# Side-chain substitutions in a nanobody against a DUF222 protein

The target is a DUF222 domain-containing protein from Micromonosporaceae.

Target sequence: MDQACPMTAAERCEEIVKALAGYRATVPGCYDEPLHEVIERVQRSGSLGKVDIGALYLWKRIPQGRWGLKLLTMPEAHVRGITAAAVQAARNEDLATPDAAEAARKALSPLPGMRTGDALPSALILAAAPDRMAVYDRRARTGLAKVCLSLSDGPGRYRRYMELIEQCRTELAEQDAGIHTAREVDLALYWLGG

Starting nanobody, numbered sequentially along the chain: QVQLQESGGGLVQPGGSLRLSCAASGFTDGIDLMYWVRQAPGEGREWVSVIIPKTGSTYYADSVKGRFTIARDNVKNTLYLLMDSLKSDDTAVYYCAAVVFDEERGFSIVHWGQGTQVTVSS

All structures here are computer models, and the effects on binding are predicted from them rather than measured.

## D to M at position 32 and S to K at position 108

In the nanobody's CDR1, D32 lies against target G178 and H180 and hydrogen-bonds to the latter, while S108 in CDR3 hydrogen-bonds to target E184. The variant replacing both ranks far lower than the starting design, which remains the incumbent. It cannot be placed reliably on the target, so neither substitution can be singled out.

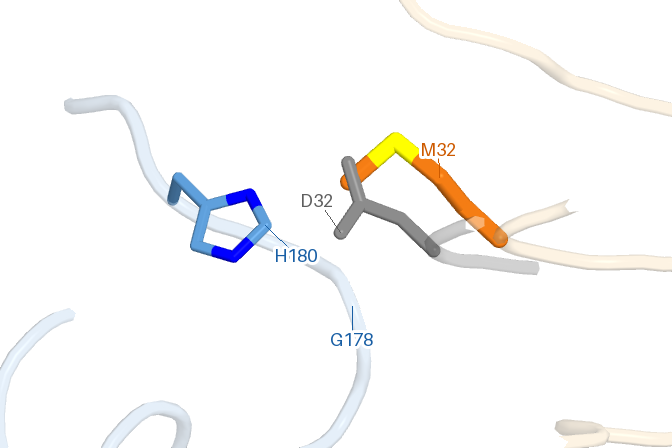
D to M at position 32 beside target G178 and H180, with the old side chain gray, the new one orange and target residues blue. Throughout, dashed lines are the polar contacts of just the one model drawn; the discussion ignores those that don't recur across predictions.

## G to N at position 106 and F to R at position 107

Within CDR3, G106 forms a backbone-to-backbone hydrogen bond with target D131, and F107 rests on target H36 and I39. This pair of substitutions ranks far higher, and both are carried forward.

N106 now packs against D131, R107 touches and hydrogen-bonds to H36, and nanobody V50 gains contact with target V17. Polar side chains may suit this patch, or replacing glycine may steady the loop, but the two contributions cannot be separated.

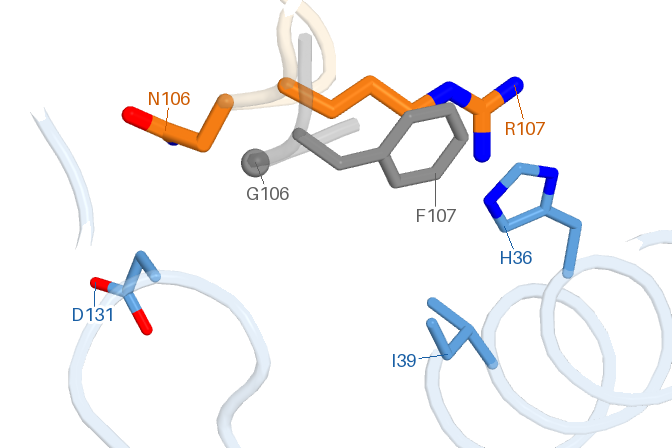
G to N at position 106 and F to R at position 107, with target H36, I39 and D131.

## R to N at position 107 and S to M at position 108

These substitutions replace neighbouring hydrogen-bonding residues, R107 paired with target H36 and S108 with target E184. The result ranks far lower and is discarded. No dependable pose emerges. Methionine lacks the hydroxyl that serine offers E184, although this is only one possible cause.

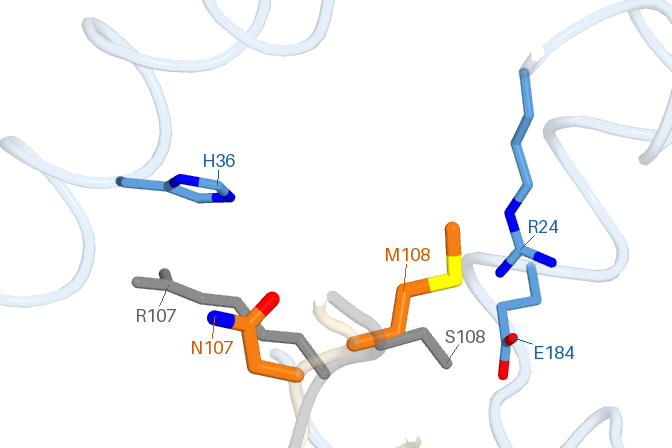
R to N at position 107 and S to M at position 108, overlaid on the earlier design's pose, with target R24, H36 and E184.

## Y to F at position 35 and S to E at position 108

Y35 in CDR1 contacts target A21 and R24 and hydrogen-bonds to R24, while nanobody S108 bonds to target E184. With both replaced, the rank is about the same, and the incumbent stays.

F35 retains only the packing against R24, and nanobody V50 leaves target V17. E108 forms a salt bridge with R24 but sits near the similarly charged E184. The new attraction may offset that repulsion and the lost hydrogen bonds.

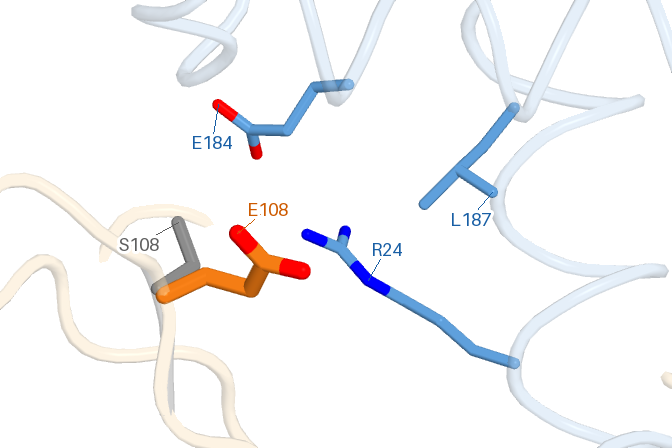
S to E at position 108, with target R24, E184 and L187.

## R to H at position 107

Here the only residue changed is R107, which touches and hydrogen-bonds to target H36. The variant ranks about level with the incumbent and is not adopted. H107 makes no persistent target contact, while framework W112 gains one with target R24. Unless that gain compensates, the bond to H36 appears to contribute little.

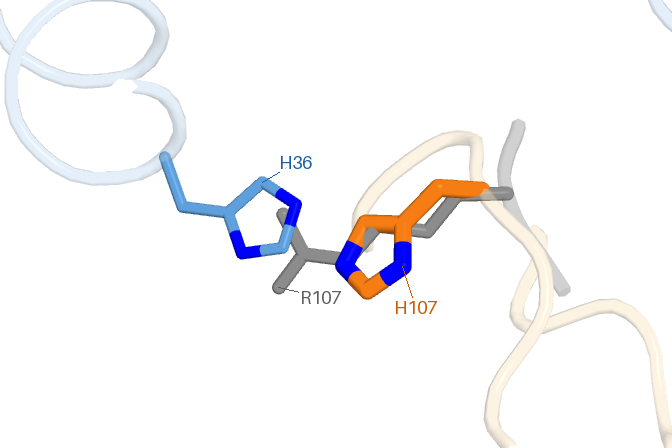
R to H at position 107, with target H36.

## V to M at position 50

V50 in CDR2 meets V17 on a target helix. Methionine in its place ranks far lower, so valine is kept.

M50 reaches target A21 as well as V17, but nanobody Y35 loses its packing against A21 and R24 and its hydrogen bond. The longer side chain probably crowds the tyrosine away from the helix, adding contact at a neighbour's expense.

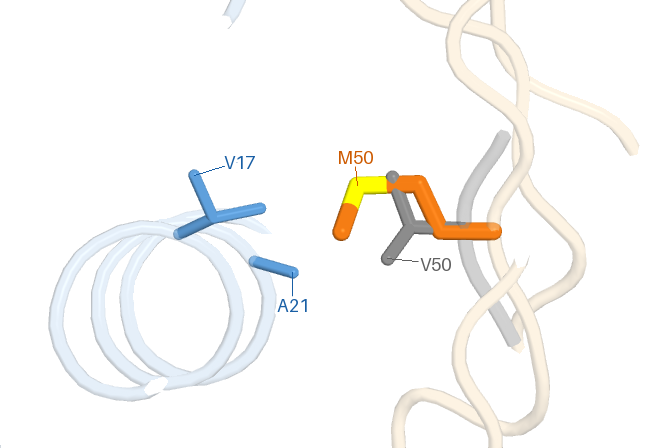
V to M at position 50, with target V17 and A21.

## L to H at position 33

L33 in CDR1 only grazes target R24 and the target loop residues A177, G178 and I179. The histidine variant ranks higher and becomes the incumbent.

H33 hydrogen-bonds to the backbone of A177 and settles against G178 and I179. Elsewhere, nanobody I52 gains contact with target V17, and S108 adds a hydrogen bond to target R24. A compact polar ring likely suits this loop because it can both pack and bond to the backbone, whereas leucine's side chain can only pack.

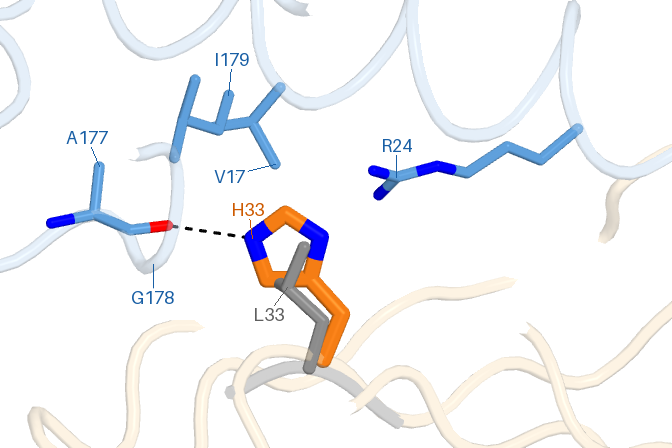
L to H at position 33, with target V17, R24, A177, G178 and I179.

## I to V at position 52 and N to Y at position 106

I52 in CDR2 spans target V17 and A177, and N106 in CDR3 lies against target D131. Changing both leaves the rank essentially unaltered, and neither substitution is retained. The shorter V52 keeps A177 but loses V17, while Y106 still meets D131. Both sites seem tolerant, though opposing effects could cancel.

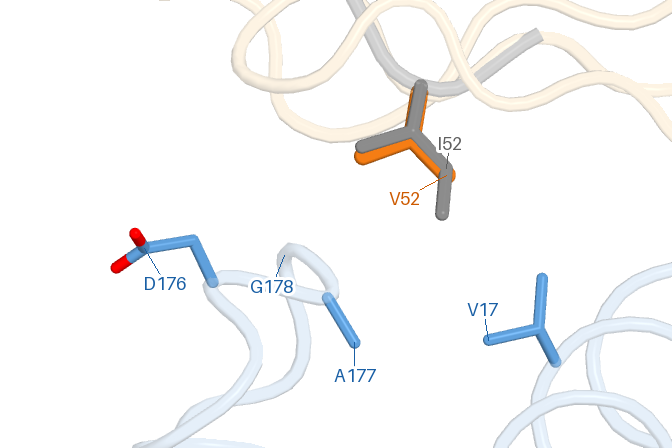
I to V at position 52, with target V17, D176, A177 and G178.

## D to P at position 32

Proline replaces the aspartate that contacts target G178 and hydrogen-bonds to target H180. This variant ranks far lower and is set aside.

P32 has no stable contact with the target. Packing also disappears between nanobody H33, Y35 and V50 and target I179, R24 and V17, respectively. Such scattered losses suggest that proline's constrained backbone distorts CDR1 and shifts how the nanobody sits.

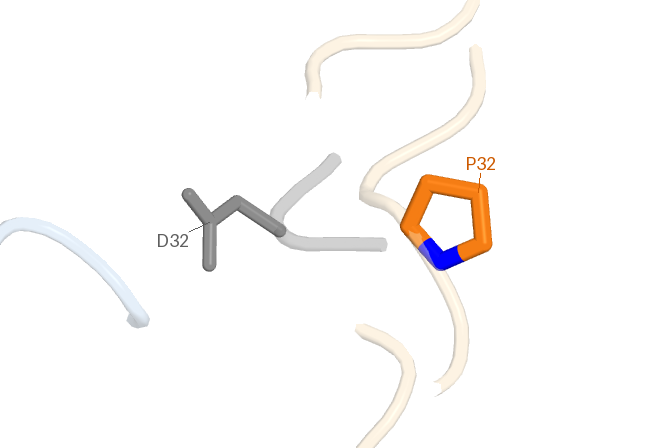
D to P at position 32, with the old binder overlaid on the new pose and no target residue near enough to draw.

## H to F at position 33

Nanobody H33 bonds to the backbone of target A177 and touches G178 and I179. With phenylalanine there, the design ranks lower, and histidine stays. F33 packs against all three loop residues but cannot form the hydrogen bond, and nanobody V50 loses target V17. Histidine's advantage therefore seems to depend on its polar nitrogens as well as its ring shape.

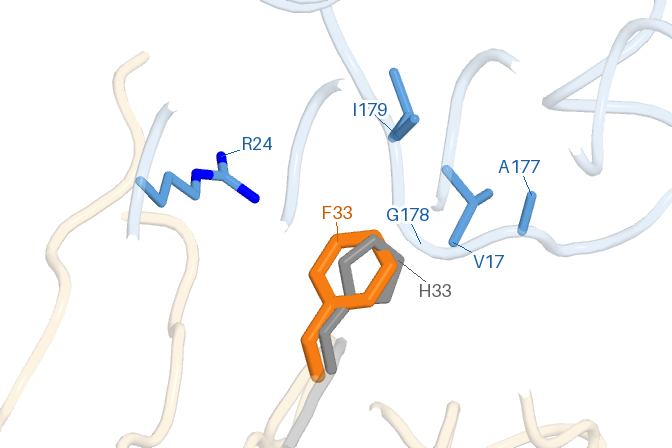
H to F at position 33, with target V17, R24, A177, G178 and I179.

## D to S at position 32 and V to I at position 50

In the incumbent, D32 engages target G178 and H180, and V50 touches target V17. The double substitution makes little difference to the rank and is not carried forward.

S32 keeps only G178, while I50 extends across target V17, K18 and A21. Unlike methionine, isoleucine leaves the contacts of nanobody Y35 intact, perhaps because it branches like valine. Its added packing may balance the lost bond to H180, or both changes may simply be mild.

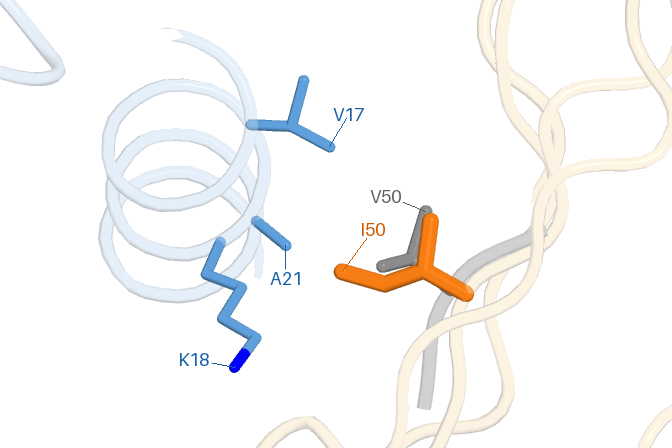
V to I at position 50, with target V17, K18 and A21.

## N to H at position 106

The partner of nanobody N106 is D131, in a target loop. Histidine ranks about the same, leaving asparagine in place. H106 also rests on D131, as tyrosine does, which suggests that this contact accepts side chains of quite different sizes.

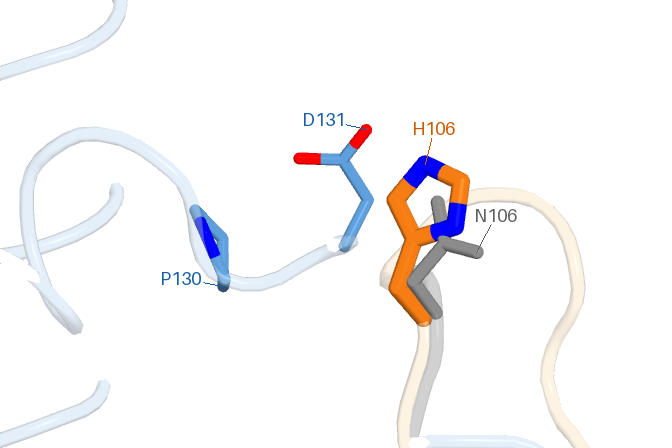
N to H at position 106, with target P130 and D131.

## H to T at position 33 and Y to N at position 59

Nanobody H33 holds the target loop from A177 to I179, while Y59 in CDR2 covers the helical target residues E14, V17 and K18. Exchanging both gives a variant that ranks far lower and is dropped. Its placement is too uncertain to assign contacts. Smaller side chains may fail to fill the space of the two rings, but the share of each is unknown.

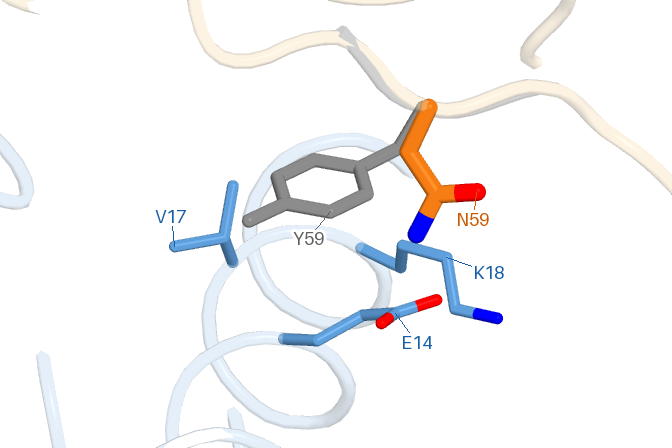
Y to N at position 59, overlaid on the earlier design's pose, with target E14, V17 and K18.

## H to F at position 33 and R to Q at position 107

The incumbent's H33 bonds to the backbone of target A177, and its R107 now only packs against target H36. The variant ranks far lower, and both residues stay as they are.

F33 again contacts the loop without a hydrogen bond, whereas Q107 both touches and bonds to H36. Nanobody Y35 loses its bond to target R24, and V50 loses target V17. Phenylalanine alone carries a smaller penalty, so glutamine may add to it, although its own contacts do not explain why.

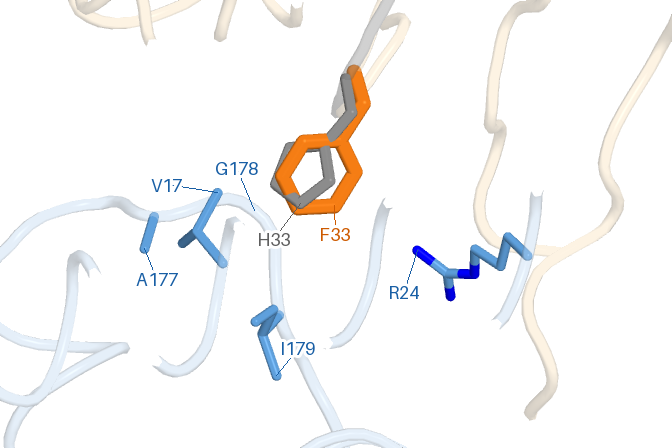
H to F at position 33 in the double variant, with target V17, R24, A177, G178 and I179.

## T to R at position 55

T55 in CDR2 sits against target D176. Arginine ranks neither appreciably higher nor lower, so threonine is retained. R55 instead contacts target Q175 and hydrogen-bonds to its backbone, forming no salt bridge with D176. One contact appears to be traded for another of similar value.

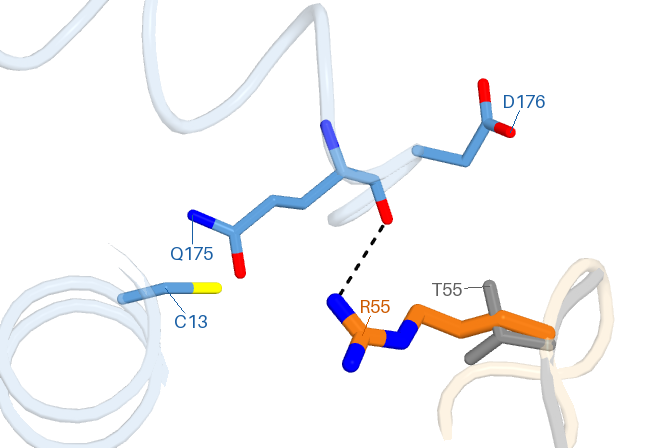
T to R at position 55, with target C13, Q175 and D176.

## The resulting design and what the predictions favor

The best design carries L to H at position 33, G to N at position 106 and F to R at position 107. It ranks far higher than the start, and its interface is predicted with confidence.

Final sequence: QVQLQESGGGLVQPGGSLRLSCAASGFTDGIDHMYWVRQAPGEGREWVSVIIPKTGSTYYADSVKGRFTIARDNVKNTLYLLMDSLKSDDTAVYYCAAVVFDEERNRSIVHWGQGTQVTVSS

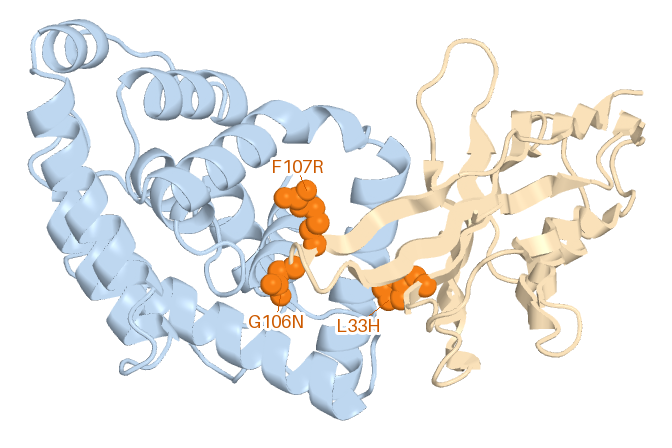
The final complex, with the target pale blue, the nanobody pale orange and side chains that differ from the start as orange spheres.

At the target loop from D176 to T181, the predictions favor side chains that combine packing with polar bonds. Histidine at nanobody position 33 is the clearest case, outranking both leucine and phenylalanine. D32 bonds to target H180, though serine is tolerated alongside I50. Nanobody K54, salt-bridged to target D176, and F101, against target H180 and T181, complete this patch but are untested.

Along the target helix from E14 to A25, the favored design has aromatic residues at nanobody positions 35, 47 and 59 and a compact, branched hydrophobic residue at 50. In CDR3, it pairs N106 with R107, either of which can become histidine, and keeps a small hydroxyl side chain at 108 between target R24 and E184.

For predicted binding, the choices to avoid are proline at 32, a purely hydrophobic residue at 33 and methionine at 50. The pairs M32 with K108, N107 with M108, T33 with N59, and F33 with Q107 are also disfavored. Added contacts seem useful only when the surrounding interface is preserved.